# Nanobody variants against a Streptomycetaceae YcaO domain-containing protein

The target is a YcaO domain-containing protein from Streptomycetaceae, or possibly one domain of it.

Target sequence: MATATLVGPNSDHVLDRTLLGALLWAVAEKDSGLQHVTVAARPGRTDVVLFYTGTSPCAADAAGADLCRRALWAASQLDGWRLRPGPR

Starting nanobody (VHH) sequence: EVQLVESGGGLVQAGGSLRLSCAASGFTSGHYLEYWYRQAPGKQRVVVASITRGGRIEYSNSVKGRFTISRDNAKNTVYLQMNSLKPEDTAVYYCARISIIGRTSSEHWGQGTQVTVSS

Predicted complex (target, then binder):
Amino acid sequence: MATATLVGPNSDHVLDRTLLGALLWAVAEKDSGLQHVTVAARPGRTDVVLFYTGTSPCAADAAGADLCRRALWAASQLDGWRLRPGPR
Amino acid sequence: EVQLVESGGGLVQAGGSLRLSCAASGFTSGHYLEYWYRQAPGKQRVVVASITRGGRIEYSNSVKGRFTISRDNAKNTVYLQMNSLKPEDTAVYYCARISIIGRTSSEHWGQGTQVTVSS
Repeated sequence: MATATLVGPNSDHVLDRTLLGALLWAVAEKDSGLQHVTVAARPGRTDVVLFYTGTSPCAADAAGADLCRRALWAASQLDGWRLRPGPR
Repeated sequence: EVQLVESGGGLVQAGGSLRLSCAASGFTSGHYLEYWYRQAPGKQRVVVASITRGGRIEYSNSVKGRFTISRDNAKNTVYLQMNSLKPEDTAVYYCARISIIGRTSSEHWGQGTQVTVSS
């Protein structure tokens, strides 16, 4: 399981969760092992939960972060949203 | 160059049905996402349904169970079957495509088709 948090351009903006979910699947590589995506959109914040098969927690987090960055990059409707750095 | 043309909009009474079509012309390779979004006067656009090249489908909660997206690859056409229509569904409906090839993306939209649902 991988989790990611996206932060909006302001605290009032609610990301179109249907678009993000669709984009995450569209940018996923055929062999990535991605099994399930959950998107929870709130004003100024969107949380994403990703499930990968056959992957360590660390590798899943890295893959999930990359997937989110690629999805955000793919559509102009998502301009201004950013992936929040993990706590590390 | 991809061009998208929507059709099938119109005036319908609440509870009725409409079928929208989105005919695509031009070539697209790689991964792509096709979707319908709508925009009512004074409101932001919202995605209502999407389908990937591989056939994975997503719906917004507001239309789930009432709308069905489908694709006819032979006609290069995407459909939106809209059932149990409500006045809240009144909007201009657009089809769109996002093509993703490696690290490059491109976006295309049609001119839209008006759907009006009367009470």

Every structure and outcome below reflects a computed view of the interface, not a laboratory measurement.

## Candidate 1: E58Y

Binder E58 (numbered sequentially along the chain) lies in CDR2 and rests against target A22. Should the binder carry E58Y, its predicted affinity falls sharply. The candidate has no reliable placement on the target, possibly because an aromatic ring is too bulky beside this helix. The starting design remains the running best.

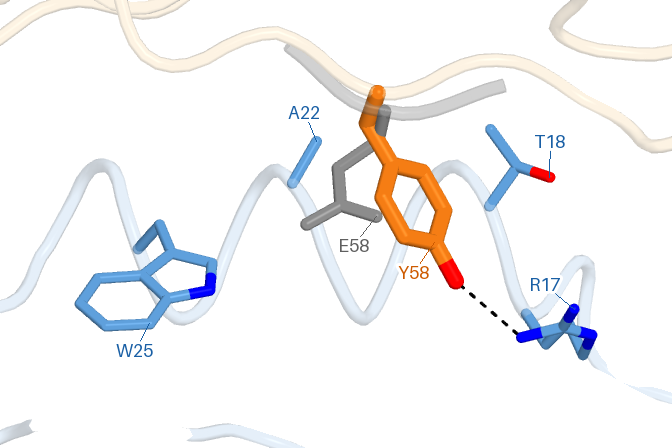
E58Y near target R17, T18, A22 and W25, with the old side chain gray, the new one orange and target residues blue. The close-ups each come from a single predicted structure, whose polar contacts are dashed; only those that persist from model to model count as bonds in the text.

## Candidate 2: R56I and E107A

Binder R56 in CDR2 lies against target W25, while E107 in CDR3 contacts target A75 and S76 and hydrogen bonds to the S76 backbone and side chain. Carrying R56I and E107A, the binder is predicted to be much weaker than the running best. No dependable binding geometry emerges. Alanine cannot make glutamate's side-chain hydrogen bonds, a plausible cost, but either change could be responsible.

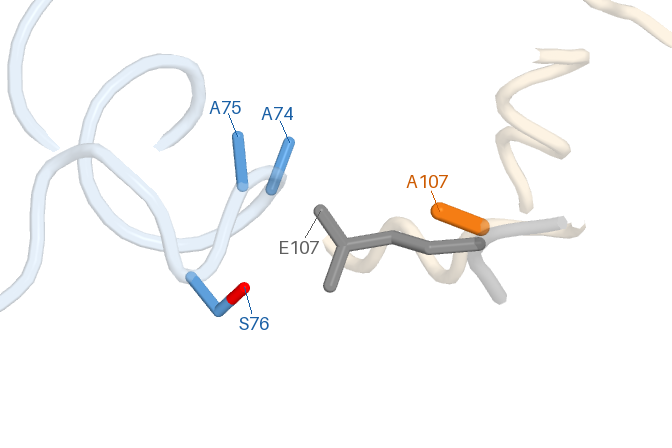
E107A beside target A74, A75 and S76, with the variant superimposed on the earlier design's pose.

## Candidate 3: R56T

Threonine replaces binder R56, the CDR2 partner of target W25. With R56T, predicted binding suffers. T56 still touches the tryptophan, so the contacts alone do not explain the decline. A long, positively charged side chain may suit the indole ring better than a short, branched one.

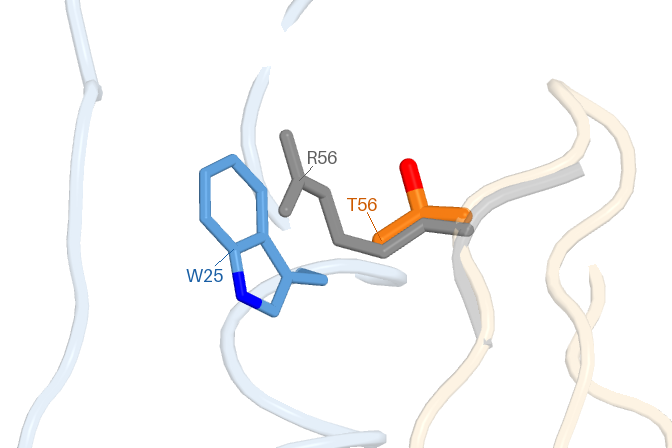
R56T beside target W25.

## Candidate 4: Y35V and R103W

Binder Y35 in CDR1 contacts target L19, and R103 in CDR3 contacts target W73. Swapped into the running best, Y35V and R103W impair modelled binding.

V35 makes no consistent contact, while W103 lies against target R70 and forms a backbone hydrogen bond to W73. Binder L33 also gains contact with target A26, and binder Y37 with target Q77. Losing the tyrosine's packing may outweigh these additions, although neither change is tested alone.

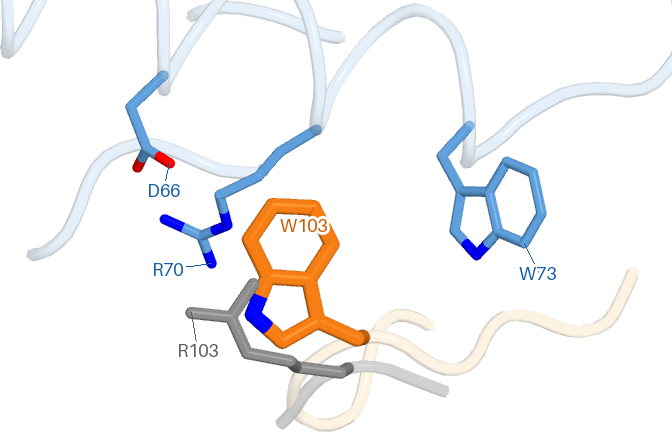
R103W with target D66, R70 and W73.

## Candidate 5: Y35F and R56G

Y35F removes the hydroxyl from the binder ring that meets target L19, and R56G removes the side chain that meets target W25. If the binder is edited this way, it is expected to bind far less strongly. Its position on the target becomes uncertain. Lost tryptophan packing, a more flexible CDR2 or the missing hydroxyl could each contribute.

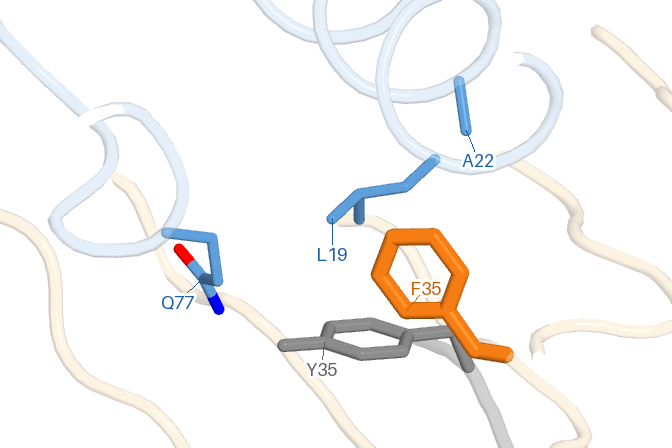
Y35F with target L19, A22 and Q77.

## Candidate 6: E107D

Binder E107 sits against target A75 and S76 and hydrogen bonds to the serine; aspartate keeps its charge but is one methylene shorter. Should the binder carry E107D, its computed affinity drops steeply.

D107 hydrogen bonds to target S76 and Q77, but the bond to the S76 backbone and the packing against the loop disappear. Glutamate's reach appears to matter for seating CDR3 here.

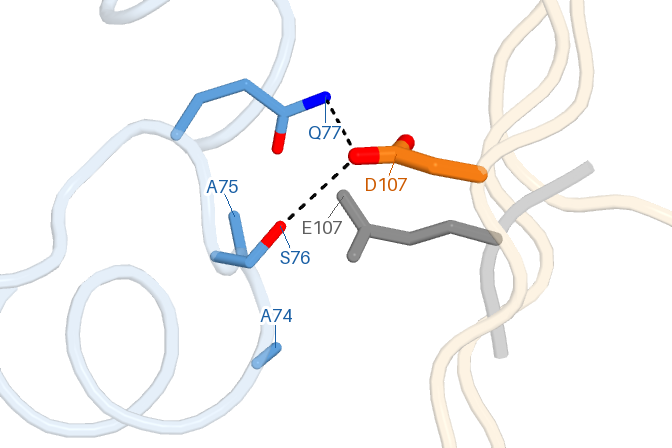
E107D with target A74, A75, S76 and Q77.

## Candidate 7: I98K

Binder I98 in CDR3 makes nonpolar contact with target L23 and A75. Carrying I98K, the binder is predicted to be far weaker than the running best. It adopts no trustworthy pose. A likely reason is the cost of stripping water from a charged lysine to place it against a hydrophobic surface.

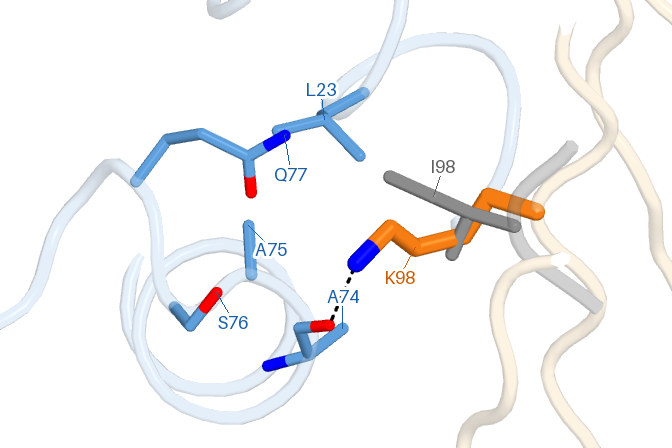
I98K with target L23, A74, A75, S76 and Q77.

## Candidate 8: S50W and I98F

Binder S50 in CDR2 only grazes target A22, whereas binder I98 rests on target L23 and A75. With S50W and I98F, modelled binding suffers badly. The complex is too uncertain for contacts to be assigned. Both changes add aromatic bulk, and either may crowd the target helix bearing A22 and L23.

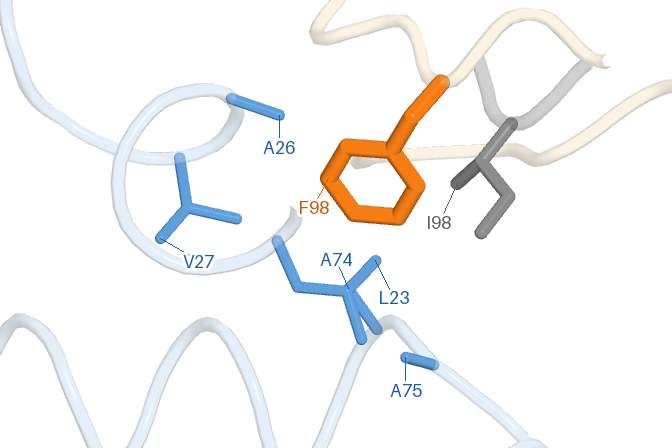
I98F with target L23, A26, V27, A74 and A75.

## Candidate 9: R103A

Alanine truncates binder R103, which touches target W73. Swapped into the running best, R103A leaves predicted binding about the same. A103 only brushes W73, while binder L33 gains contact with target A26 and binder T52 with target W25. Either the arginine contributes little in this setting or the new contacts compensate. The change is not kept, and the starting design is still the running best.

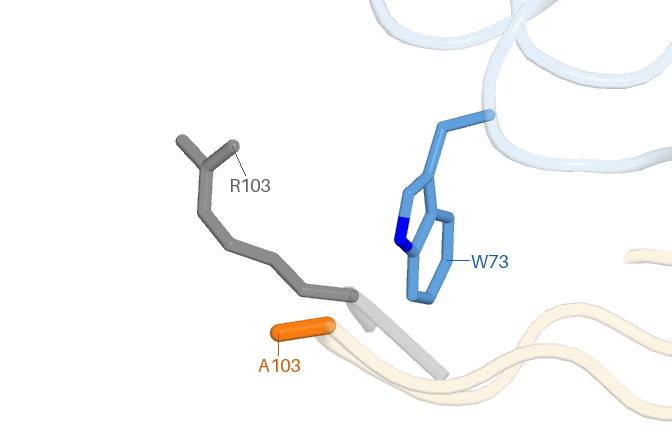
R103A beside target W73.

## Candidate 10: S105F

Binder S105 in CDR3 touches target A74 and hydrogen bonds to its backbone. If the binder is edited by S105F, it is expected to bind more strongly, and this candidate becomes the running best.

F105 gives up the hydrogen bond but nestles against target V27, R70, W73 and A74. Binder H31 and L33 also gain contact with target A26, and binder R103 forms a salt bridge with target D66. The ring probably fills a largely nonpolar space between the helices, burying enough surface to repay the lost bond.

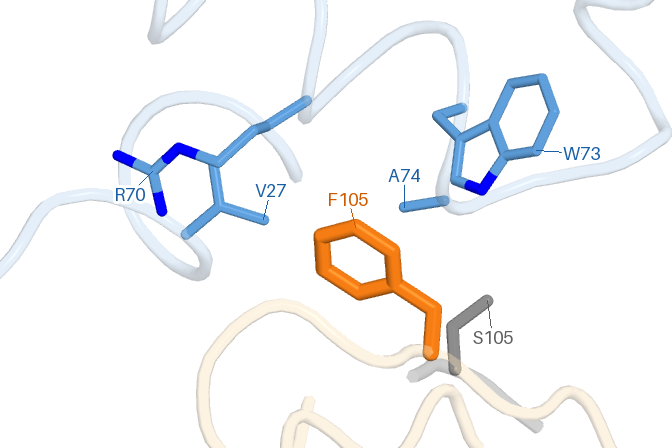
S105F with target V27, R70, W73 and A74.

## Candidate 11: L33I and Y35I

In CDR1, binder L33 now contacts target A22, L23 and A26, and binder Y35 contacts target L19. Should the binder carry L33I and Y35I, its predicted affinity falls greatly, so neither is kept. No well-defined complex results. Isoleucine branches close to the backbone and may follow this helix less well than leucine or tyrosine, though the two effects cannot be separated.

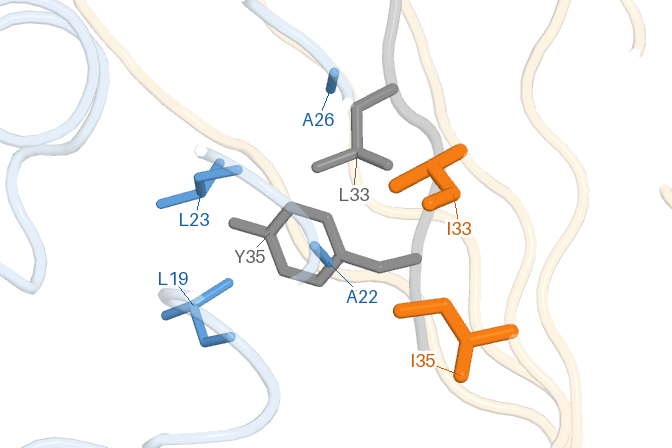
L33I and Y35I with target L19, A22, L23 and A26.

## Candidate 12: T52S and G54R

In CDR2, binder T52 touches target A26, and binder G54 has no lasting contact. Carrying T52S and G54R, the binder is predicted to be stronger than the running best, and both changes go forward with S105F.

S52 no longer holds a steady contact, but R54 hydrogen bonds to the backbone of target A28. Arginine's reach into the loop beyond the helix plausibly helps, although the pairing prevents assigning the gain to one change.

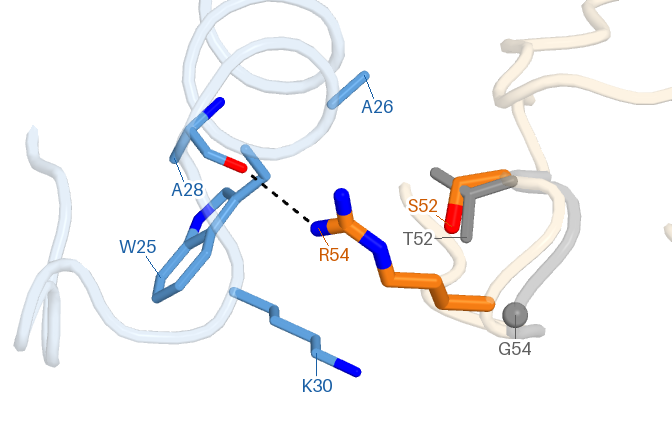
G54R and T52S with target W25, A26, A28 and K30.

## Candidate 13: F105S

Binder F105, which contacts target V27, R70, W73 and A74, returns to serine. With F105S, computed binding declines, so phenylalanine stays.

S105 regains the hydrogen bond to the target A74 backbone but touches only that residue, and binder L33 loses target A26. Broad aromatic packing thus seems worth more than the polar contact with either version of CDR2.

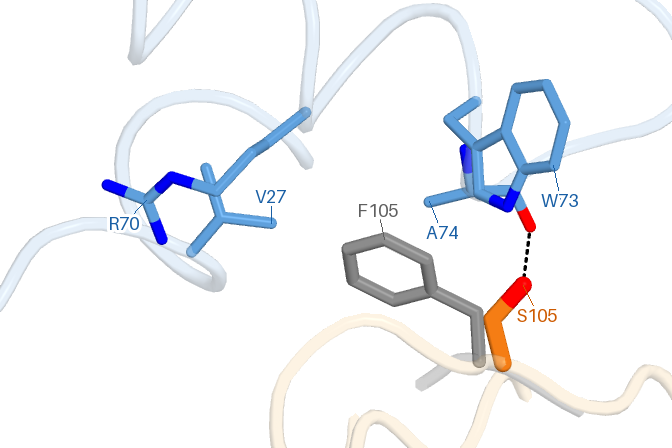
F105S with target V27, R70, W73 and A74.

## Candidate 14: R56V

Valine replaces binder R56, which still lies against target W25. Swapped into the running best, R56V impairs predicted binding and is set aside. Like threonine, valine keeps the contact without matching arginine. Short polar and nonpolar residues both fall behind, suggesting that length or a cation–π attraction matters here.

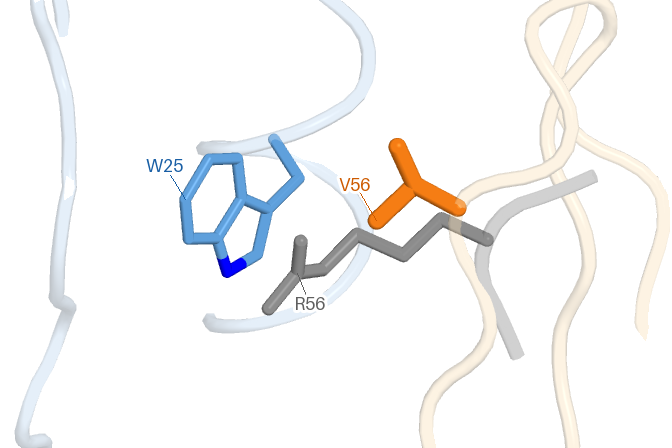
R56V beside target W25.

## Candidate 15: E107Q

Binder E107 contacts target A75 and S76 and hydrogen bonds to the latter; glutamine has similar length but no charge. If the binder is edited by E107Q, it is expected to bind much less strongly, and glutamate stays. The candidate cannot be placed with confidence. Together with E107D, this suggests that the target loop favors both the reach and the carboxylate, a stronger hydrogen bond acceptor than an amide.

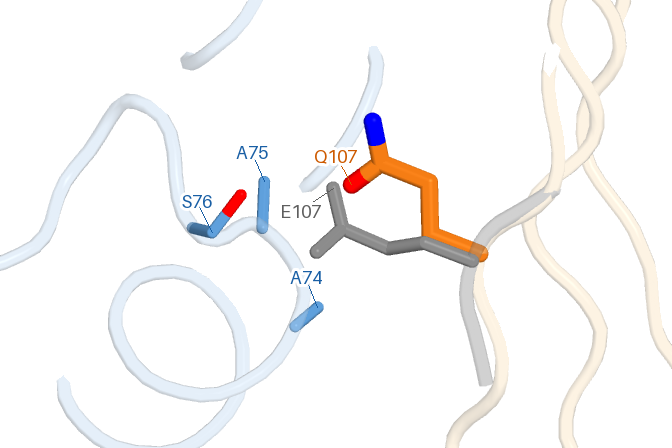
E107Q beside target A74, A75 and S76, with the variant superimposed on the earlier design's pose.

## Candidate 16: E34M and R53S

Neither binder E34 in CDR1 nor binder R53 in CDR2 contacts the target consistently. Should the binder carry E34M and R53S, its predicted affinity rises, and both changes join the running best. M34 and S53 also lack stable contacts, so the interface does not explain the gain. An indirect effect on loop shape or local charge is possible, from either change or both.

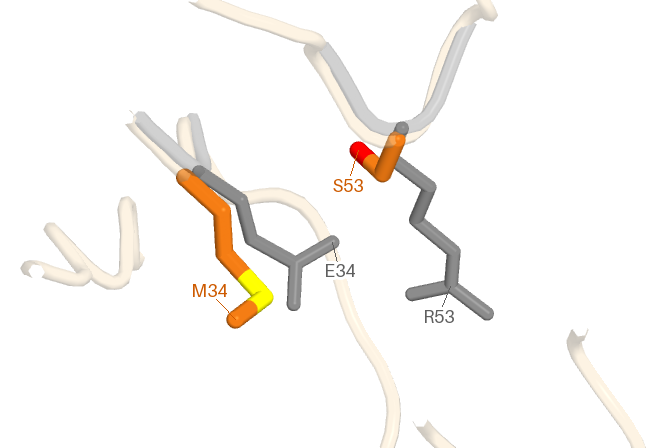
E34M and R53S, with no target residue near enough to be drawn.

## Candidate 17: R54W and E107D

Binder R54 hydrogen bonds to the target A28 backbone, while binder E107 touches target A75 and hydrogen bonds to S76. Carrying R54W and E107D, the binder is predicted to be far weaker than the running best, and neither change is retained.

W54 lies against target K30 instead of bonding to A28. D107 keeps the bonds to the S76 backbone and side chain but loses A75, and binder I98 gains target L23. E107D alone also loses A75 and fares much worse, so it probably contributes, while the share of R54W is unresolved.

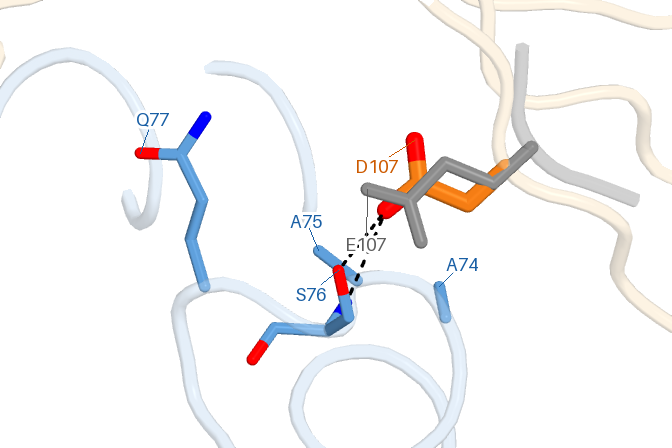
E107D with target A74, A75, S76 and Q77.

## The resulting design

Candidate 16 is the overall best. It carries E34M, T52S, R53S, G54R and S105F, and is predicted to bind far better than the starting design, through a confidently modelled interface.

Final sequence: EVQLVESGGGLVQAGGSLRLSCAASGFTSGHYLMYWYRQAPGKQRVVVASISSRGRIEYSNSVKGRFTISRDNAKNTVYLQMNSLKPEDTAVYYCARISIIGRTFSEHWGQGTQVTVSS

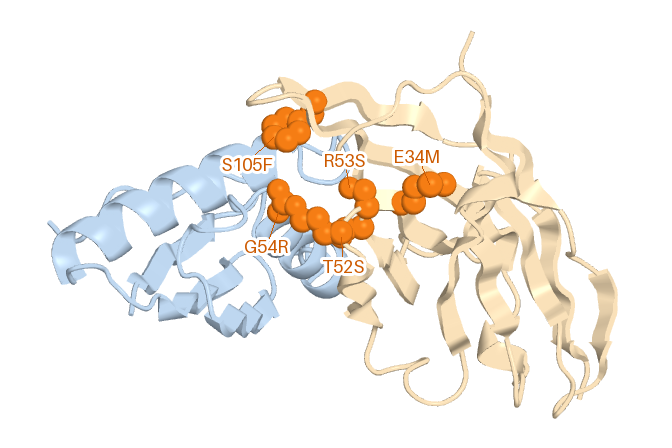
The whole final complex, with the target pale blue, the binder pale orange and side chains that differ from the start as orange spheres.

## What the predictions favor against this target

The predictions favor close nonpolar packing along the target helix from T18 to V27. Binder L33 covers target A22, L23 and A26, binder I100 also meets A26, and binder Y35 rests on target L19 while hydrogen bonding to Q77. In the binder framework, V47 contacts target D16, T18 and L19, and R45 meets target Q77. Binder positions 45, 47 and 100 are not varied, so their preferences are unknown.

The clearest preferences lie in CDR3: phenylalanine at 105 to span target V27, R70, W73 and A74, glutamate at 107 to engage target A75 and S76, and isoleucine rather than lysine at 98, beside target A74 and A75. Binder R103 pairs with target D66 but also sits near the like-charged R70, and alanine is tolerated there before that salt bridge forms.

In CDR2, the predictions favor arginine at 56 against target W25 and glutamate over tyrosine at 58 beside target A22. Binder R54, which reaches the target A28 backbone, is supported together with S52, and binder M34 and S53 likewise only as a pair.

The binder changes to avoid are shortening or neutralizing E107, placing lysine at 98, and using short branched residues at 56, tyrosine at 58 or serine at 105. Replacing L33 or Y35 and adding aromatic bulk at 50, 54 or 98 also accompany weaker predicted binding, although that evidence comes only from paired changes.